Fitting a Nanobody to OLC1v1006647C1

An exposed β-strand poses a particular chemical problem for a binder. Its backbone offers hydrogen bonds that demand close, well-aligned approach, while the surrounding side chains must be accommodated in both shape and charge. The site on OLC1v1006647C1, a protein from Oldenlandia corymbosa var. corymbosa, combined strands with a helix and loops bearing aromatic and charged residues. The binder was a nanobody of 126 residues.

Target sequence: MASFPLVFLLLFCFRIAESAYIGEIITSFCNENSTLASAQMSANIDVVLAQLDANTAKNDGFSISTYGQGKDTVYGLGQCRKDVNSSACSTCIHNAAGYIRQSCYYSANSTDERIYYDSCLLRYSDQKFLGIFDPSIYINLPYGDKAHKVNKNPEFFRKQVGILMNDIISQAIVPGNKGFFGKGSIAISASETVYGVVQCTQDVSTSTCSTCLNTGLSNFPKLCRKLKTTGCRIQYGSCFLRYETDPF

Starting nanobody: EVQLVESGGGLVQAGDSLRLSCTASGRNVSRATFAWFRQAPGKEREFVSVIDLARGSTDYADSVRGRFSISADSAKNTVYLQMNSLKPEDTAVYYCAVSLNLIGRGRRSEDAYKHWGQGTQVTVSS

Predicted complex (target, then binder):
């Protein structure tokens, strides 16, 4: 008698927790061309995800994992945004590890998946992706609603975003900046400010990080509605670029 | 490869109801995110509503909240937009769009969606 109400409450609490963490998801990417995992590959994916969940926050917000042999080898990467604390990092990675296999529109058995949260990212693949920037795989997320349209002095807005993004890219690729992180802001009027953040994944070289970030910057006109929107994110496998008029 | 076909548009009078359908084919979309957008003559395309089939969540533009309802029938690979209490300002071509990725933030932006239907005309007369 008492056990039924307790079990029901635990299931309800689990669903509430899932809903709370869903609000932090930015997007996922399911490689439509990936193969479906064998039983062995699926087990190896779970090992990689468990290792990333256990290690990413402990390792200053970055970890890689490789597990399995031959055709069943799985490669994984976990990274937190540099400006979040260890607790937020651990929570984000744990939630991402629980959802990443469910984020594929066609199967929970995809062999190549990425999920991006506001505070972290996870990726696993049956292909060797570590250290490699692929500019052909990206997701762009400009704001598209009327409340985020640049109506006042759009040429000045574009110039200020360009200055901001060049500055924070320079921060991210400074020799010795192992986090590849840049963050800043710039005024666009007496009362309005644009905030920016960039980060590369720590598996790449400084020169690859520079290439990823500058590729994203050069694509802002195409991918961010010619900078006529007050916020945009461009997400690659090796880096992201983001600007908004609200602070992070 | 994903193809979307809208239907159910037409001419109605203010205060009437109309239900739009969007049927998907070509791929399994049972976990996809579907959205409705609309474009009135001479205006930019605007967000109307979204449903995340993987998590069951929905959202609406303020101009339609409380009047429009989005739902899905997974057995038919079909998403519906129930439009009640229609106003002349709702006159537009209505487009169905789908994202094959999980989308959290930015799901109101048309740029999040790579696959679009051809649109169905809704005209609301006074």
């Amino acid at each position: 008698m008492a056990s039924f109400p307790l079990v029901f409450l635990l299931l309800f609490c689990f669903r509430i927790a899932e809903s709370a963490y869903i609000g932090e998801i930015i997007t996922s990417f399911c490689n439509e061309n990936s193969t479906l995992a064998s039983a062995q590959m699926s087990a190896n994916i779970d090992v990689v995800l468990a290792q990333l969940d256990a290690n990413t926050a402990k390792n200053d917000g970055f970890s890689i994992s490789t597990y399995g042999q031959g055709k069943d080898t799985v490669y994984g990467l976990g990274q937190c945004r540099k400006d979040v604390n260890s607790s937020a990092c651990s929570t984000c990675i744990h939630n991402a590890a629980g959802y990443i296999r469910q984020s594929c529109y066609y199967s929970a058995n995809s062999t190549d998946e990425r999920i991006y949260y506001d505070s972290c990212l996870l990726r696993y693949s049956d292909q060797k992706f570590l250290g490699i920037f692929d500019p052909s795989i990206y997701i762009n997320l400009p704001y598209g609603d009327k409340a985020h349209k640049v109506n006042k002095n759009p040429e000045f807005f574009r110039k200020q975003v360009g200055i901001l993004m060049n500055d924070i890219i320079s921060q991210a690729i400074v020799p010795g900046n192992k986090g590849f992180f840049g963050k800043g802001s710039i005024a666009i009027s007496a009362s309005e400010t644009v905030y920016g953040v960039v980060q590369c994944t720590q598996d790449v070289s400084t020169s690859t990080c520079s290439t990823c970030l500058n590729t994203g910057l050069s694509n802002f006109p195409k991918l961010c509605r010619k900078l006529k929107t007050t916020g945009c994110r461009i997400q690659y496998g090796s880096c992201f670029l983001r600007y908004e008029t609200d602070p992070f | 490869e994903v193809q979307l076909v809208e239907s159910g548009g037409g001419l109605v009078q203010a205060g009437d109801s109309l239900r739009l359908s969007c049927t998907a084919s070509g791929r399994n979309v049972s976990r996809a995110t579907f959205a409705w957008f609309r474009q009135a003559p001479g205006k930019e395309r605007e967000f109307v509503s979204v449903i995340d089939l993987a998590r069951g969540s929905t959202d609406y533009a303020d101009s339609v909240r409380g009047r429009f309802s989005i739902s899905a029938d997974s057995a038919k690979n079909t998403v519906y937009l129930q439009m009640n209490s229609l106003k002349p300002e709702d006159t537009a071509v209505y487009y169905c769009a789908v994202s094959l990725n999980l989308i959290g933030r930015g799901r109101r932006s048309e740029d999040a969606y790579k696959h679009w239907g051809q649109g169905t005309q809704v005209t609301v007369s006074s």

Residues are numbered sequentially along each chain, without an antibody numbering scheme. All structures and binding effects described here were computed, and none was tested by experiment.

In the starting model, the binder's third complementarity-determining loop (CDR3) ran along target residues I26 to C30 and reached across to P142 and R225. CDR1 met target E32, Q102 and Y105, and CDR2 touched target I22. Each mutant was made from, and compared with, the best design up to that point, called the working design.

1. With R to K at position 27, in CDR1, predicted affinity stayed about level with that of the starting design. Lysine preserved the salt bridge to target E32 and traded close contact with that residue for packing and a hydrogen bond with target Y105. Elsewhere, binder R105 lost its salt bridge to target E244. Either positive side chain appeared to serve at position 27, and arginine was retained.

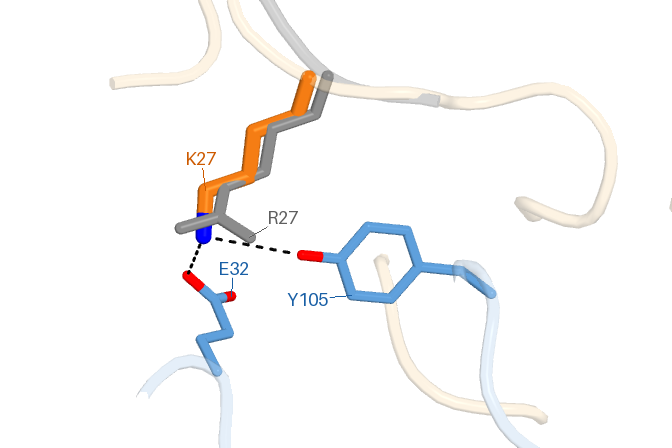
R to K at position 27 beside target E32 and Y105, with the old side chain in gray, the new one in orange and target residues in blue. Dashes in these pictures mark polar contacts in a single prediction; the text goes by what most predictions agree on, which may be fewer bonds.

2. After L to A at position 102, in CDR3, the binder showed a predicted gain in affinity. Leucine had rested against target I25 and S103 while its backbone bonded to T27 and S28. Alanine gave up I25 but kept those bonds, touched target Y105 and added a backbone hydrogen bond to target S103. Binder L100 exchanged packing against target Y105 for a backbone bond to it, and binder A54 came into contact with the same tyrosine. The smaller side chain probably let the loop sit closer, and this mutant became the working design.

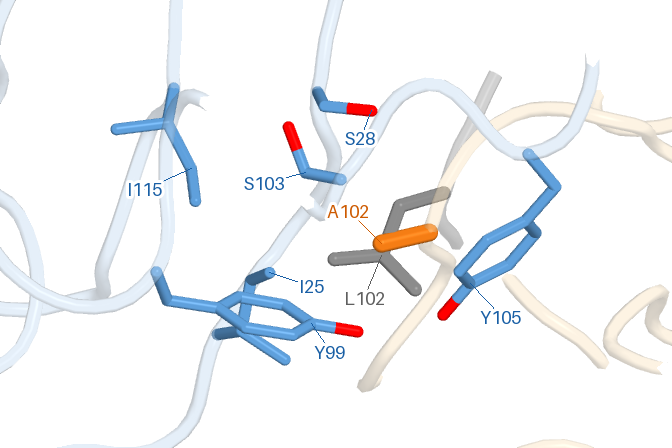
L to A at position 102 among target I25, S28, Y99, S103 and Y105.

3. Once R to K at position 31, L to I at 100, G to S at 104 and R to S at 105 were in the sequence, predicted affinity was lower. In CDR1, K31 still lay against target Y105. In CDR3, I100 contacted target C30, E32 and Y106 but lacked the backbone bond to Y105, and S104 touched target I25 but lacked the backbone bond to I26. Binder S105 could not keep the salt bridge to target D118. Lost polar contacts plausibly outweighed the new packing, although no single replacement could be blamed. None was kept.

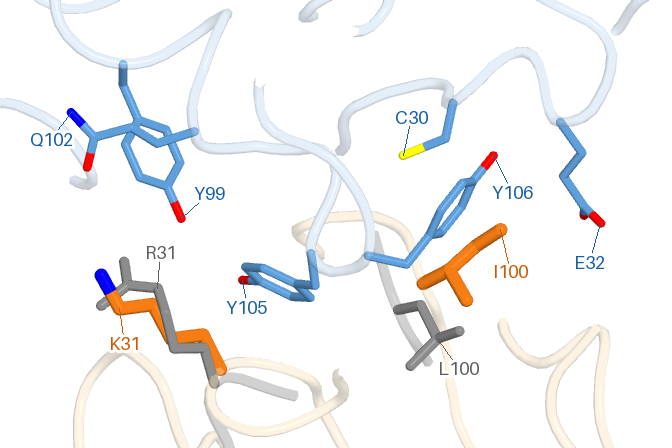
L to I at position 100 and R to K at position 31, with target C30, E32, Q102, Y105 and Y106.

4. For binding to the target, I to L at position 103 was predicted to be beneficial. Both isomers only grazed target I26 and T27, so direct contacts did not explain the gain. Elsewhere, binder D52 formed a hydrogen bond to target Y105, binder N101 bonded to the backbone of target S28, and binder L100 reached target E32. Moving the side-chain branch away from the backbone may have eased the fit of CDR3. Leucine was carried forward.

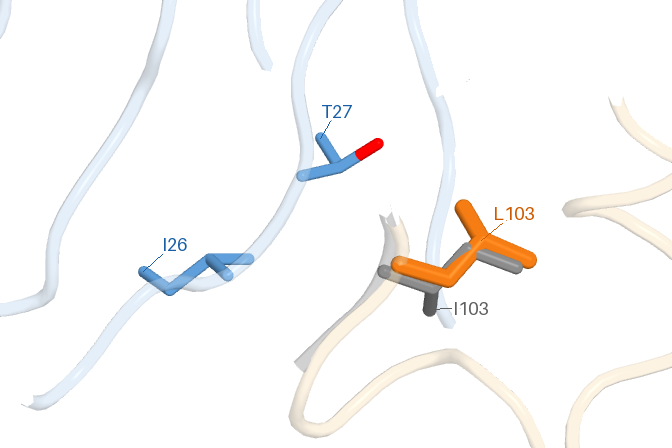
I to L at position 103 near target I26 and T27.

5. Modeled engagement of the target waned sharply with G to P at position 104. Glycine had formed a backbone hydrogen bond with target I26, whereas the mutant could not be placed reliably on the target. Proline has no amide hydrogen to donate and restricts backbone rotation, either of which could have disrupted pairing with the strand. Glycine stayed.

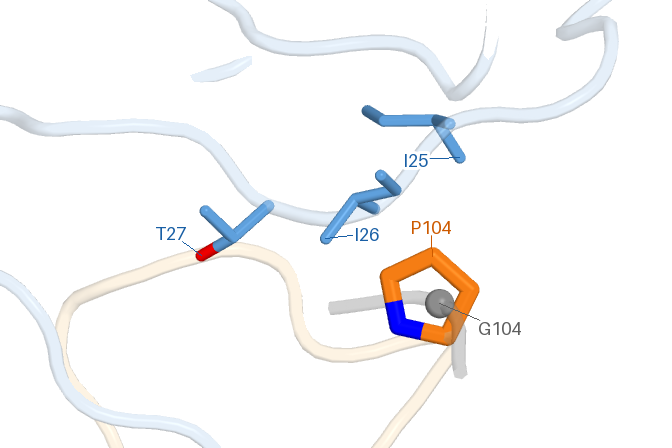
G to P at position 104 alongside target I25, I26 and T27.

6. For the mutant with T to I at position 33, in CDR1, predicted affinity stayed roughly level. Isoleucine settled against target Y105, which threonine had only brushed. However, the hydrogen bonds from binder D52 to target Y105 and from binder N101 to target S28 disappeared. The changes may have offset each other, and the working design was left as it was.

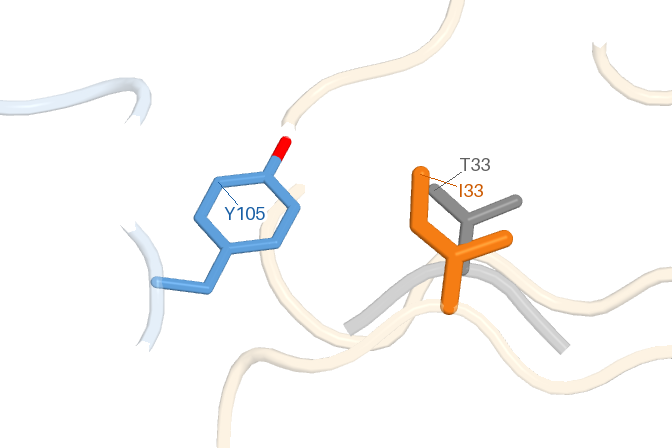
T to I at position 33 next to target Y105.

7. After D to E at position 111 and A to S at 112, both in CDR3, the model showed a gain in affinity. Glutamate, like aspartate, lay against target N140 and P142 and formed a salt bridge with R225. Serine, like alanine, hardly reached target L141. Binder E110 lost its own bridge to R225, and binder N101 lost its bond to target S28. These contacts offered no clear explanation, and the comparison could not separate the two replacements. Both entered the working design.

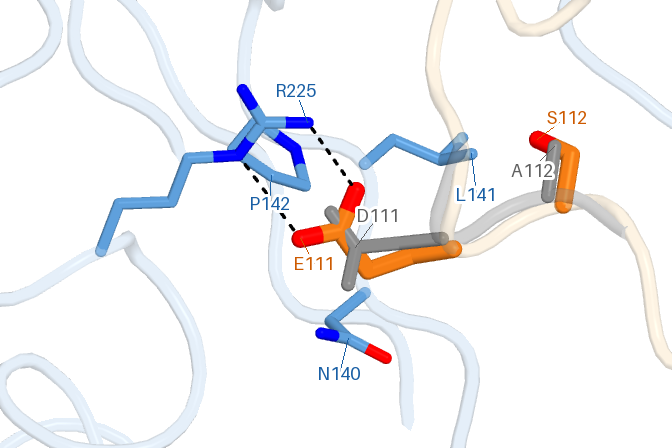
D to E at position 111 and A to S at position 112, with target N140, L141, P142 and R225.

8. Once T to I at position 58 was in the sequence, predicted affinity was essentially unchanged. Neither side chain at this CDR2 position made lasting contact with the target, so the added hydrophobic surface had no evident partner. The mutant was not adopted.

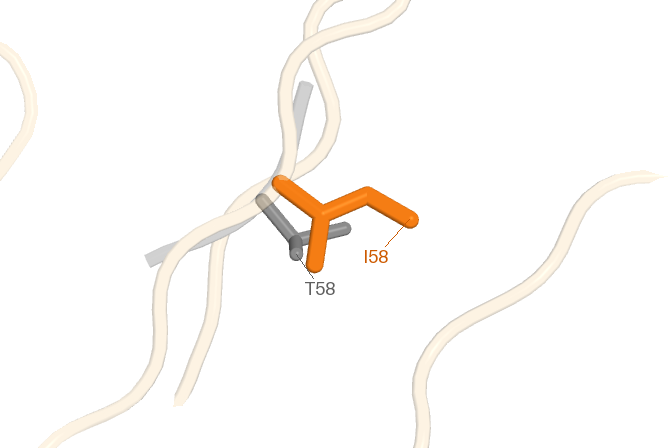
T to I at position 58, with no target residue close enough to be drawn.

9. For predicted binding, D to M at position 52, in CDR2, was largely inconsequential. Aspartate had touched and hydrogen-bonded to target Y105, while methionine made no steady contact. Meanwhile, binder N101 gained a bond to the backbone of target S28, and the backbone of binder A102 bonded to target T27. The aspartate contact therefore seemed dispensable, or at least open to compensation. D52 remained.

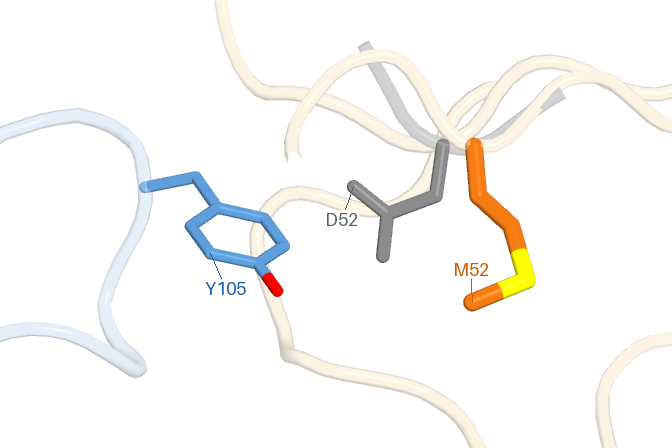
D to M at position 52 near target Y105.

10. Predicted engagement waned with R to F at position 31 and R to L at 55. Binder F31 still met target Y105, and binder L55 still met target I22. Neither could replace the hydrogen bonds that the arginines had made, from position 31 to the backbone of target Q102 and from position 55 to target Y105. Nonpolar contact alone seemed insufficient at one or both positions, and the arginines were kept.

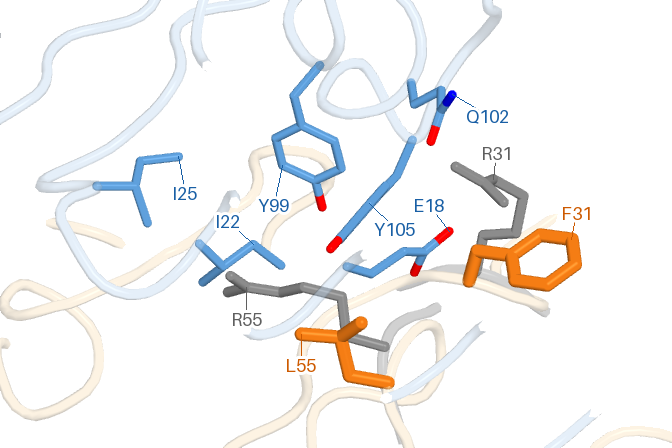
R to L at position 55 and R to F at position 31, with target I22, Q102 and Y105 among the neighbors.

11. For the mutant with R to Q at position 31, N to D at 101, G to Q at 104 and R to E at 105, predicted affinity fell. Binder D101 preserved the contacts with target S28 and C30, and Q104 kept the backbone bond to target I26. Binder E105 turned a like-charge encounter with target R242 into a salt bridge, but gave up the bridge to D118. Binder Q31 lost the bond to target Q102, while binder R27 lost its bridge to target E32 and binder D52 parted from target Y105. Relieving a repulsion was apparently not enough amid these losses, and the set was discarded.

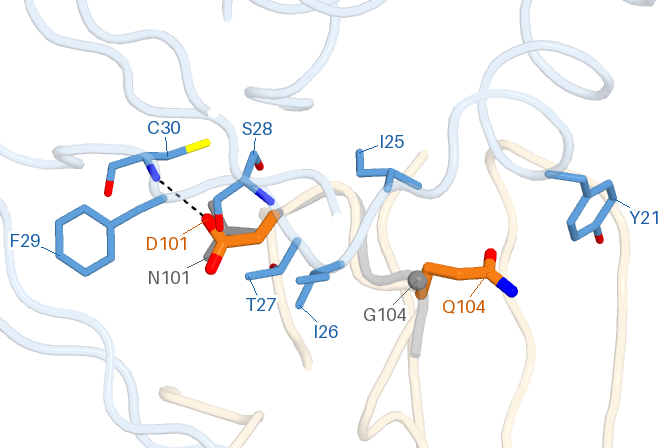
N to D at position 101 and G to Q at position 104 along target residues I25 to C30.

12. After N to H at position 101 and G to Y at 104, the binder showed a large predicted loss in affinity. Histidine touched target F29 but lost asparagine's contact with S28 and its hydrogen bond to the backbone of C30. Tyrosine kept the backbone bond to target I26, leaned on I22 and I25, and bonded to Y99. However, binder D52 lost contact with target Y105, and binder L100 with target E32. One or both rings may have shifted the loop from its seat. Neither was kept.

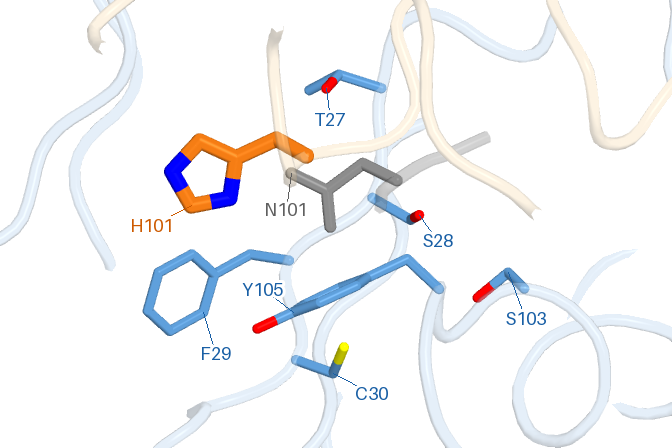
N to H at position 101, with target S28, F29, C30 and their neighbors.

13. Once R to W at position 31, L to I at 103, G to D at 104 and E to G at 110 were in the sequence, predicted affinity was much lower. No dependable bound arrangement emerged, so new contacts could not be assessed. The set removed the arginine that bonded to target Q102, reversed the gain of mutant 4, and put a charge on the residue paired with target I26. Binder E110 had made only marginal contact with target R225. The cause could not be isolated, and the working design stood.

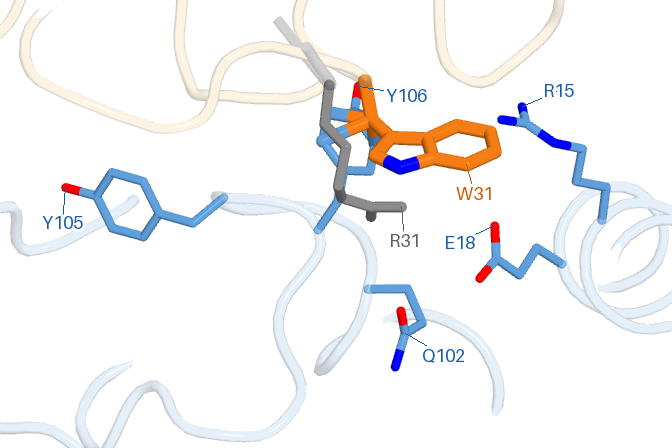
R to W at position 31 near target Q102, Y105 and Y106.

14. For binding to the target, the combination of S to T at position 57, T to I at 58, S to Y at 109 and K to G at 114 was predicted to be beneficial. Binder positions 57, 58 and 114 had no stable target contact before or after. At CDR3 position 109, serine had bonded to the backbone of target P142, whereas tyrosine lay against P142 and Y143 and bonded to the backbone of G144. Binder R105 also met target Y143 but lost its bridge to D118, and binder R55 left target I22. Tyrosine, offering both a broad ring and a hydroxyl, was the likeliest contributor, though it was not tested alone. All four replacements were carried forward.

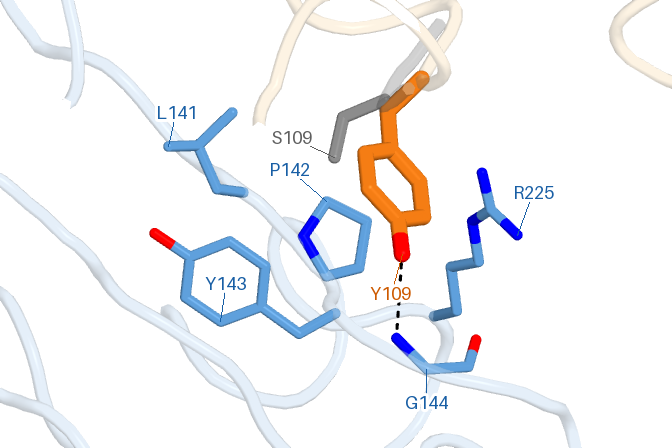
S to Y at position 109, with target P142, Y143 and G144 among the neighbors.

15. Modeled engagement waned steeply with A to F at position 32, A to D at 54, L to N at 100 and A to I at 102. Binder F32 contacted target Y105 and Y106, and D54 still touched Y105. Binder N100 gained a hydrogen bond to target E32 but no longer packed against Y105. Like the original leucine, binder I102 reached target I25 and lacked the backbone bond to S103. Binder R27 and R31 also lost their bonds to the backbones of target E32 and Q102. The result agreed with a preference for a small residue at 102, although the other replacements may have contributed. The mutant was set aside.

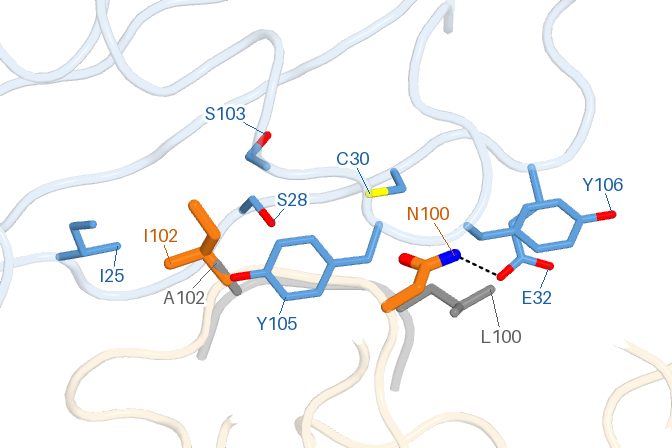
A to I at position 102 and L to N at position 100, with target I25, S28, E32, S103, Y105 and Y106.

16. For the mutant with E to D at position 111, predicted affinity fell. Aspartate hydrogen-bonded to target N140 but lost the contact with P142 and the salt bridge to R225. Binder Y109 lost its bond to target G144, and binder R105 its bridge to target E244, despite new backbone bonds from CDR3 to target I25 and I26. Aspartate had reached R225 in earlier designs, so glutamate's extra methylene probably mattered in the context of the altered loop. This supported a role for E111 in mutant 7, and glutamate was retained.

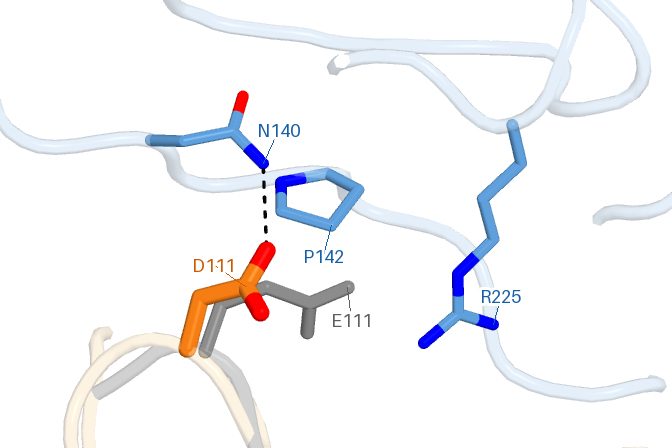
E to D at position 111 beside target N140, P142 and R225.

The best design overall was mutant 14, which had a confidently modeled interface and was predicted to bind far better than the starting nanobody. It carried T57, I58, A102, L103, Y109, E111, S112 and G114.

Final nanobody: EVQLVESGGGLVQAGDSLRLSCTASGRNVSRATFAWFRQAPGKEREFVSVIDLARGTIDYADSVRGRFSISADSAKNTVYLQMNSLKPEDTAVYYCAVSLNALGRGRRYEESYGHWGQGTQVTVSS

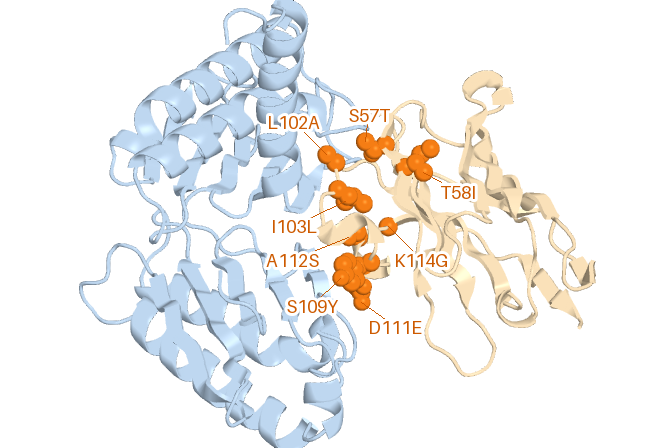
The final complex, with the target in pale blue, the binder in pale orange and side chains that differ from the start as orange spheres.

The predictions favored a CDR3 that lay close against target I26 to C30 and S103 to Y106. On the binder, this meant a small alanine at 102, leucine over isoleucine at 103, and glycine at 104. Every mutant that replaced G104 fared worse, although only proline was tested alone. Binder L100 and N101 completed this stretch, bonding to the backbones of target Y105 and C30.

Around that core, the models favored the long glutamate at binder position 111, facing target R225. With less certainty, they favored tyrosine at 109, over target P142 and Y143, and hydrogen-bonding arginines at 31 and 55, near target Q102 and Y105. Binder positions 27, 33, 52 and 58 tolerated the replacements tried. The changes to avoid, by these predictions, were proline at 104, bulky residues in the segment paired with the strand, a shortened acid at 111, and added packing that came at the expense of backbone hydrogen bonds.